Minibinder variants against ribosomal RNA small subunit methyltransferase G

The target was ribosomal RNA small subunit methyltransferase G from Slackia.

Target sequence: MLPGNVLLSLVKERHMGLLADTMRSTYGIVIAPEKEKMVEDYLASVIKMNEKLNLTRIVHEQEARILHLEDSLTALPLVEDALPGRYADLGTGGGFPGIPLAIASERPTLLVDSVSKKIAAVKAMVSDLAWDSDIAYYAGRIEDLAREERNGFAVITARAVTKLVSLIELASPLLCMGGRLICYKASLGKDEVSSVQAIQKLVGMKLIASKEFALSNGDPRTLVVFERRGSASVKLPRRVGLAQHNPLA

Starting binder sequence: SDEEEADADRFRAALRRLGVADVWRFYEEELTFFSADDGVLVYNLSAAARGDDENAFKLVPFPGADPDLDQVARLKAVLRGYGERARARQ

Co-folded model of the target and the binder:
């Protein structure tokens, strides 16, 4: 019996179940044990793909659990309370918040990223885990997706993609009427709120709520919630790149 | 501004020291909920704007909780101070 193998086993078992306990005690969010295992297995695959030294893996796993799994799942009540229908994660990157929310909400999900290598990696990791989940993938620009999937989603998430004024323009044509956009931010300032409110009607969107809180490691977070409330007064989507490089405000 | 961001950081720290876990803003209703251990302090922007001090702050205790009135008073003072400094910067 090798001491290092025993230590690694104990550390991994010591951390199992922490996510579900944290979500319940800190946020009042219930995560079923089988779903907790699924998202933990996915995170483990992400960490393995990024290859780290054995001694640093434990620290990175604890931080990654908070910054990716806990963070992702904070929006679960907002996703579950949204209209029935498909879910899309814009700029999904390593699959966050998309994968944890897809698993926990059981919504048919589209993971979107313009970087095809990221989408290919996420798809491969999910395939290797052999889940019976309805998860699809789109490698391309959000504007091009909107031409194919107009009004196709009941709920959309975006984490660390771009400014809110750009996100509401990009999300509007993808959402069904009454559909919800949930944006993950560290903070939300008065100036950004004013900028969004200045153009939200132009793109058919409405800022309805924000929740300011802290992750279990103390990091500040804000969830920002929009709803599609009408038709845009401008033709959407605009030409690829304009939402981000020439925002309406 | 750097000064506005620094003041916002101090405001958030003050709320945390007073036991506020979450802040919900509802933009259409112009309401803000400051969630603490024993209840929610509701800030009503419309009532505040019209000078209705009695209705600008409303304590909604959780069922069975005895609210800490000194903590509530300190929380109200923090909210007023932040608001005054924000208005003075305009």
């Amino acid at each position: 019996m090798l001491p290092g193998n025993v230590l690694l086993s104990l550390v991994k078992e010591r951390h199992m179940g922490l996510l579900a306990d944290t979500m319940r005690s800190t946020y009042g969010i219930v995560i079923a044990p089988e779903k907790e295992k699924m998202v933990e297995d996915y995170l483990a695959s992400v960490i393995k793909m990024n290859e780290k030294l054995n001694l640093t893996r434990i620290v990175h796993e604890q931080e990654a659990r908070i910054l990716h799994l806990e963070d992702s799942l904070t929006a679960l009540p907002l996703v579950e309370d949204a209209l029935p229908g498909r879910y899309a994660d814009l700029g999904t990157g390593g699959g966050f918040p998309g994968i944890p929310l897809a698993i926990a909400s059981e919504r048919p999900t589209l993971l979107v990223d313009s970087v095809s290598k990221k989408i290919a990696a996420v798809k491969a990791m999910v395939s290797d885990l052999a889940w019976d989940s309805d998860i699809a993938y789109y490698a391309g620009r959000i504007e091009d997706l909107a031409r194919e999937e107009r009004n196709g989603f009941a709920v959309i998430t975006a984490r660390a993609v771009t400014k809110l004024v750009s996100l509401i323009e990009l999300a509007s044509p993808l959402l069904c009427m009454g559909g919800r956009l949930i944006c993950y931010k560290a903070s939300l300032g008065k100036d950004e709120v004013s900028s969004v409110q200045a153009i939200q009607k132009l793109v058919g969107m409405k800022l309805i709520a924000s929740k300011e809180f802290a992750l279990s490691n103390g990091d500040p977070r804000t969830l920002v919630v929009f709803e599609r409330r009408g038709s845009a007064s401008v033709k959407l989507p605009r030409r690829v790149g304009l939402a981000q490089h020439n925002p309406l405000a | 501004s750097d000064e506005e961001e620094a003041d916002a950081d101090r405001f958030r720290a003050a709320l945390r020291r007073l036991g506020v876990a979450d802040v919900w803003r509802f933009y259409e209703e112009e309401l803000t909920f400051f969630s603490a251990d024993d209840g929610v302090l509701v800030y009503n922007l419309s009532a505040a704007a019209r000078g209705d001090d009695e209705n600008a702050f409303k304590l909604v205790p959780f069922p069975g909780a005895d609210p800490d009135l000194d903590q509530v008073a300190r929380l109200k003072a923090v909210l007023r101070g932040y608001g005054e400094r924000a208005r003075a910067r305009q």

All structures and binding effects here were predicted, not measured, and may be mistaken.

The first step was V23Y, in the binder's first strand, where V23 formed a backbone hydrogen bond with target E212. The variant underperformed the starting baseline by a wide margin in silico and could not be placed reliably on the target. A backbone bond needs no particular side chain, so valine's compact, strand-favoring shape was probably what mattered.

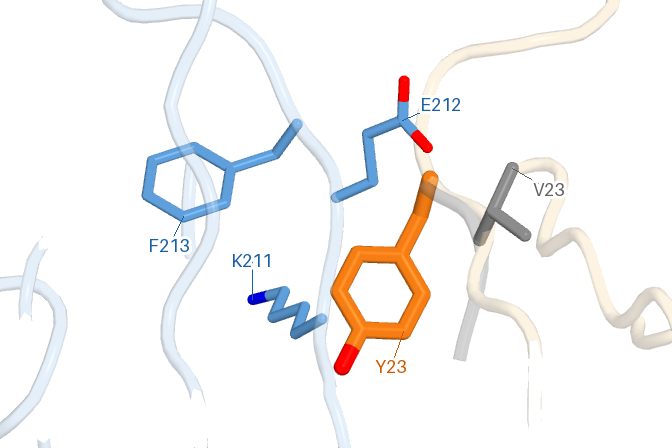
V23Y overlaid on the baseline pose near target K211, E212 and F213, with the old side chain gray, the new one orange and target residues blue. In every panel, a dashed line is a polar contact in that particular model; some don't hold up in repeat predictions, and the text doesn't count them.

E4A shortened a glutamate in the binder's first helix that only grazed target K190. In silico it badly underperformed the baseline, and its position on the target became uncertain. Lost attraction to the lysine may have contributed, but so light a contact hardly explained the drop.

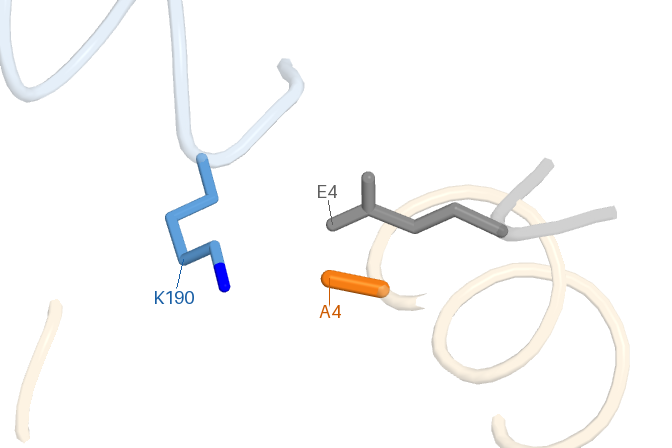
E4A overlaid on the baseline pose, beside target K190.

D22A removed a carboxylate from the binder's first strand, where D22 rested against target K211. This mutation greatly underperformed in silico. Alanine still touched K211, which suggested that contact alone was insufficient and that a negative charge beside the lysine was useful.

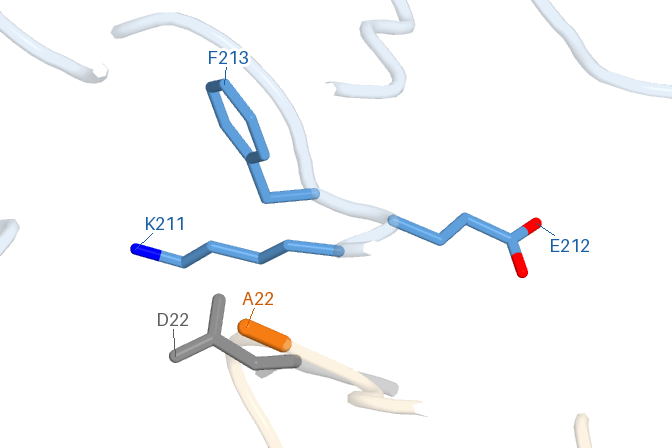
D22A with target K211, E212 and F213.

R25S replaced a first-strand arginine that made a backbone hydrogen bond with target S210 and a salt bridge with target E212. The result underperformed the baseline severely in silico, with no dependable binding geometry. Serine could in principle keep the backbone bond, so the missing salt bridge was the likelier cause.

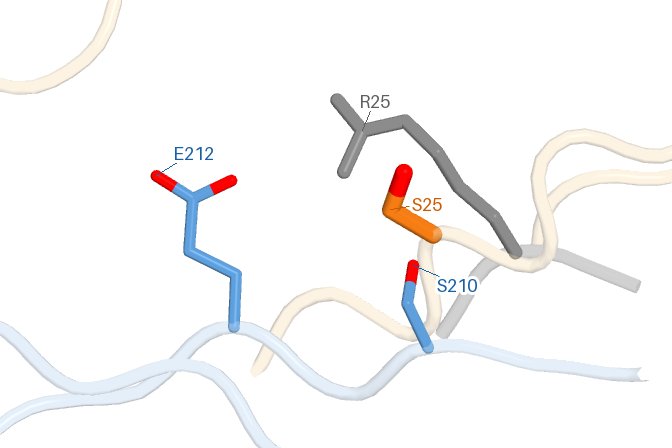
R25S overlaid on the baseline pose, with target S210 and E212.

Next door on the binder strand, W24V changed a tryptophan that lay against target L78, A209, S210 and K211. Valine underperformed by a large margin in silico, and the prediction did not settle on a complex. Although it suits strands, valine was probably unable to cover the surface spanned by the broad indole.

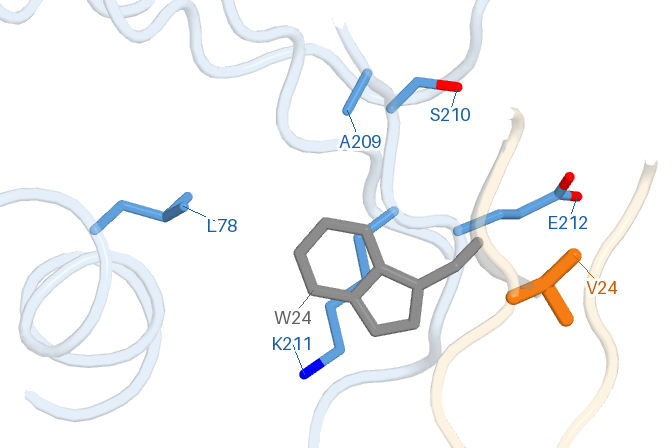
W24V overlaid on the baseline pose, with target L78 and A209 through E212.

E28R reversed a charge in the loop after the binder's first strand. E28 had contacted target K206 and formed a salt bridge with target R229. In silico, the variant heavily underperformed the baseline. No trustworthy arrangement emerged, plausibly because arginine gave up the salt bridge and brought positive charge to an already positive patch.

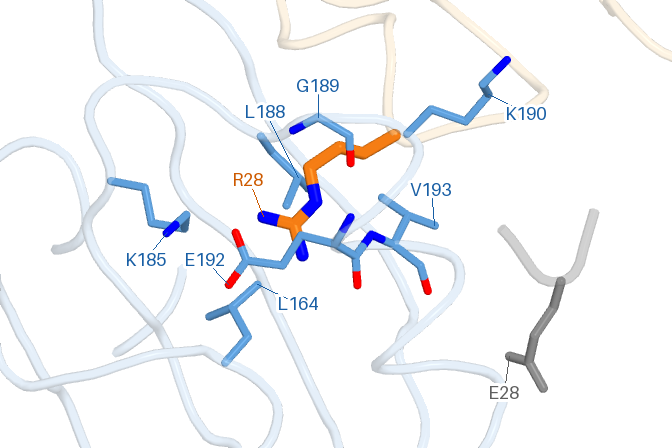
E28R overlaid on the baseline pose, with target residues including L188, K190, E192 and V193.

E28K put lysine in place of the same binder glutamate, the partner of target K206 and R229. It too greatly underperformed in silico, leaving the binder's placement unresolved. Like arginine, lysine offered no negative partner for R229, which likely accounted for the similar result.

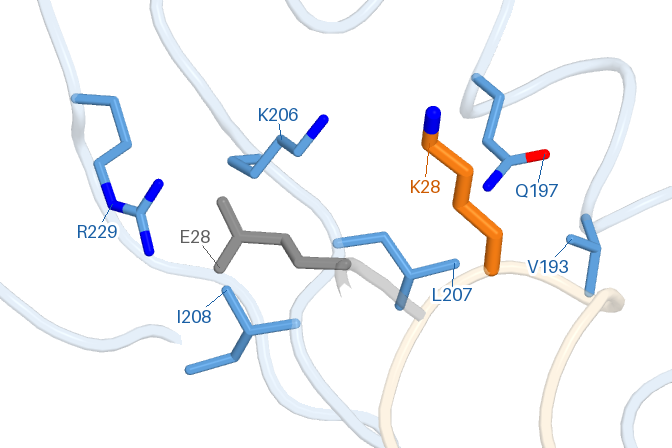
E28K overlaid on the baseline pose, with target residues including K206, I208 and R229.

E28L set an uncharged, hydrophobic side chain at that loop position beside target K206 and R229. Large underperformance in silico followed, again without a reliable complex. Since leucine carried no charge, repulsion could not explain all three substitutions. Loss of the glutamate's attraction was the simpler shared explanation.

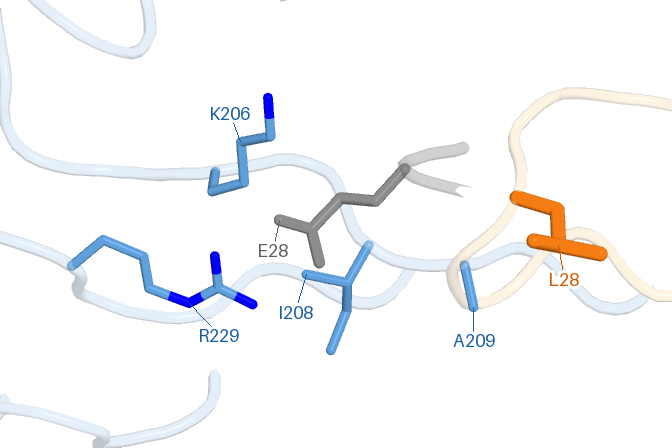
E28L overlaid on the baseline pose, with target K206, I208, A209 and R229.

Q90Y altered the binder's C-terminal residue, which had no lasting contact with the target. The variant underperformed the baseline sharply in silico and could not be positioned with any certainty. The contacts did not explain this result.

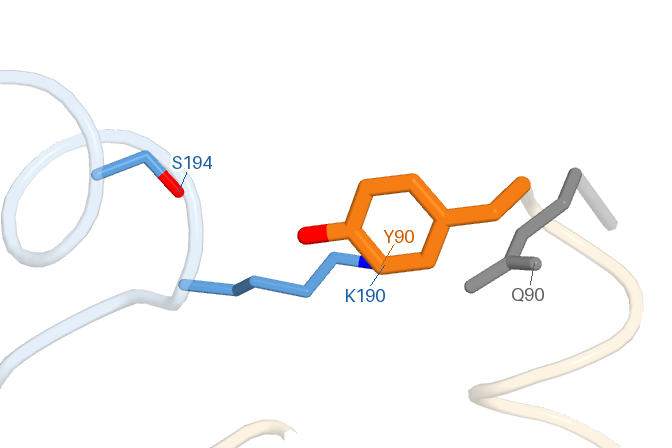
Q90Y overlaid on the baseline pose, with target K190 and S194.

V23L returned to the first-strand valine whose backbone bonded to target E212. In silico, leucine underperformed by a wide margin and left the binding mode unclear. Both leucine and tyrosine lack valine's branch at the beta carbon, consistent with this branching helping to hold the strand in shape for pairing.

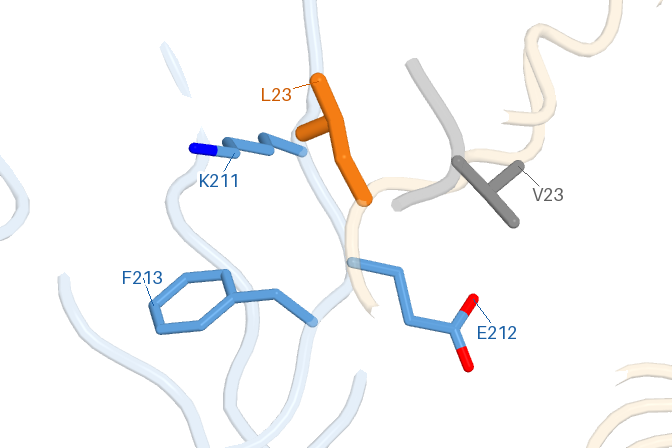
V23L overlaid on the baseline pose, with target K211, E212 and F213.

K76R exchanged one positive residue for another in the binder's third helix, where K76 made no persistent target contact. It roughly matched the baseline in silico and was not kept. Arginine also stayed out of the interface, so the swap probably changed little there.

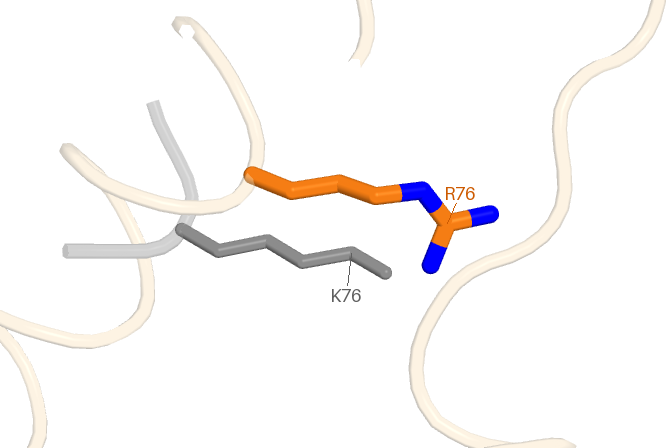
K76R, with no target residue near enough to draw.

R25L revisited the first-strand arginine that bonded to the backbone of target S210 and paired with the charge of target E212. This step badly underperformed in silico, yielding no credible placement. Neither small, polar serine nor larger, hydrophobic leucine had substituted for arginine, pointing to a need for its charge and reach.

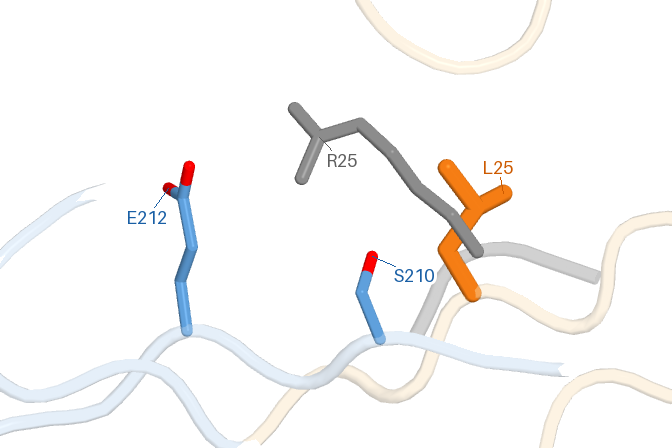
R25L with target S210 and E212.

W24Y put a different aromatic residue at the first-strand position that covered target L78, A209, S210 and K211. Tyrosine strongly underperformed the baseline in silico, and the complex was poorly defined. Together with the valine result, this suggested that the site favored the size and shape of tryptophan's fused rings.

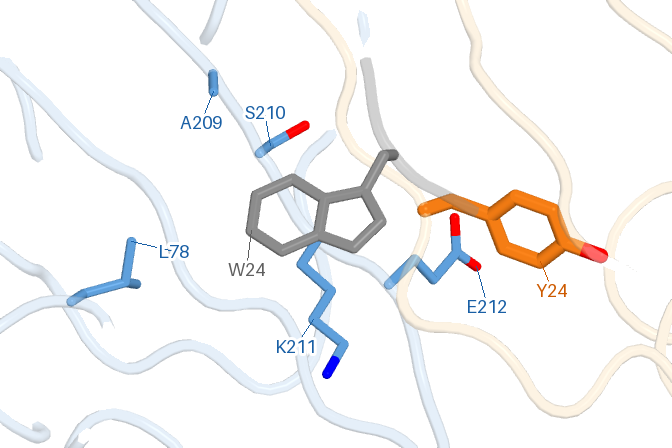
W24Y overlaid on the baseline pose, with target L78 and A209 through E212.

S35R lengthened a residue in the binder's second strand that had no regular contact with the target. The variant outperformed the starting design in silico and became the baseline. R35 brushed target T26, while binder D22 gained a contact with target F213. The arginine's own contact was slight, so a small adjustment in how the binder sat may have contributed.

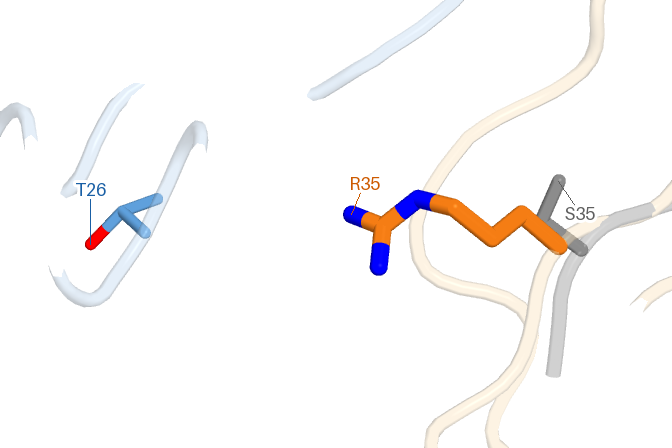
S35R with target T26.

A21L, made with R35 in place, enlarged a first-strand alanine that lightly touched target E212 and F213. In silico it outperformed the baseline, and it was carried forward. L21 only skimmed F213 and no longer touched E212, so the contacts offered little explanation. Leucine's greater tendency to form strands may have steadied this segment.

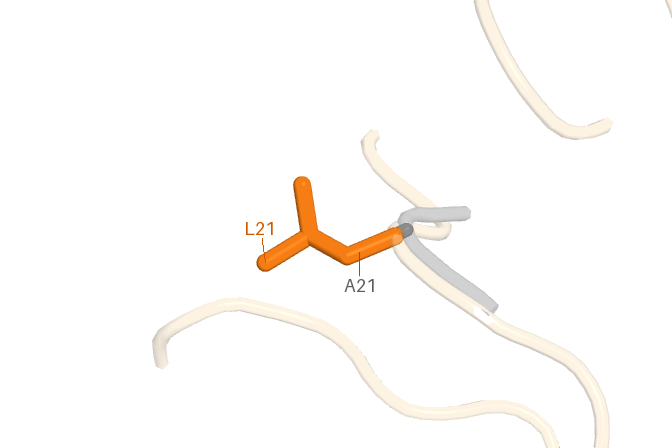
A21L, with no target residue close enough to be shown.

V42I added a methylene group in the binder's third strand, where V42 had no sustained target contact. It performed about level with the baseline in silico and was not retained. Isoleucine likewise did not engage the target, and the fold presumably tolerated either beta-branched residue.

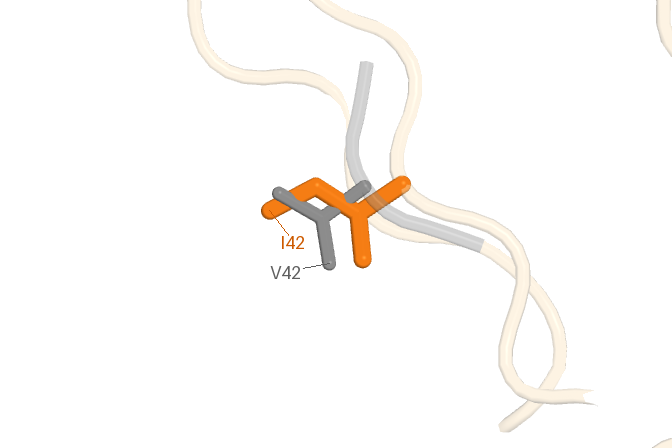
V42I, with no target residue within drawing range.

The best design overall was A21L/S35R, which far outperformed the start in silico and had a confidently predicted interface. It preserved the main starting contacts, and binder D22 now also touched target F213 and formed a salt bridge with target K211.

Final binder sequence: SDEEEADADRFRAALRRLGVLDVWRFYEEELTFFRADDGVLVYNLSAAARGDDENAFKLVPFPGADPDLDQVARLKAVLRGYGERARARQ

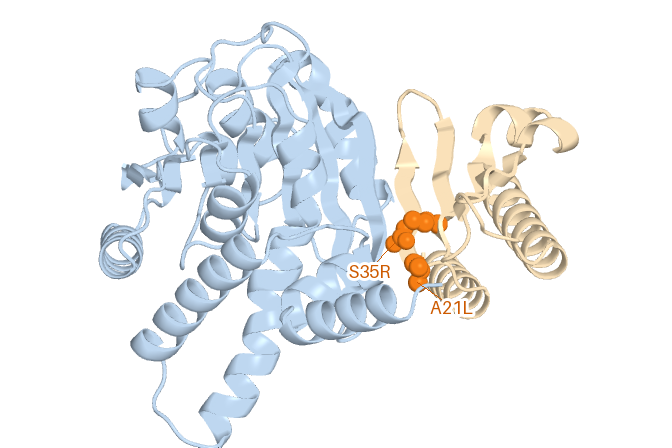
The whole final complex, with the target pale blue, the binder pale orange and the side chains changed by A21L/S35R as orange spheres.

Against this target, the predictions favored a binder strand and adjoining loop running along target K206 to F213. Binder V23, R25 and Y27 made backbone hydrogen bonds to target E212, S210 and I208, respectively. Along that binder segment, the preferred side chains were a beta-branched valine at 23 and a broad tryptophan at 24. Binder F26 and Y27 added aromatic contacts around target A209, though neither was varied.

The predictions also favored complementary charges: acidic binder residues at 22 and 28 for target K211 and R229, and arginine at 25 for target E212, which also paired with the unvaried binder R12. At the margins, binder L21 and R35 improved predicted binding despite little direct contact. The changes to avoid were removing or reversing the paired charges, shrinking W24, and putting leucine or tyrosine at 23. Binder E4A and Q90Y were also strongly disfavored, so having little contact with the target did not make a position safe to change.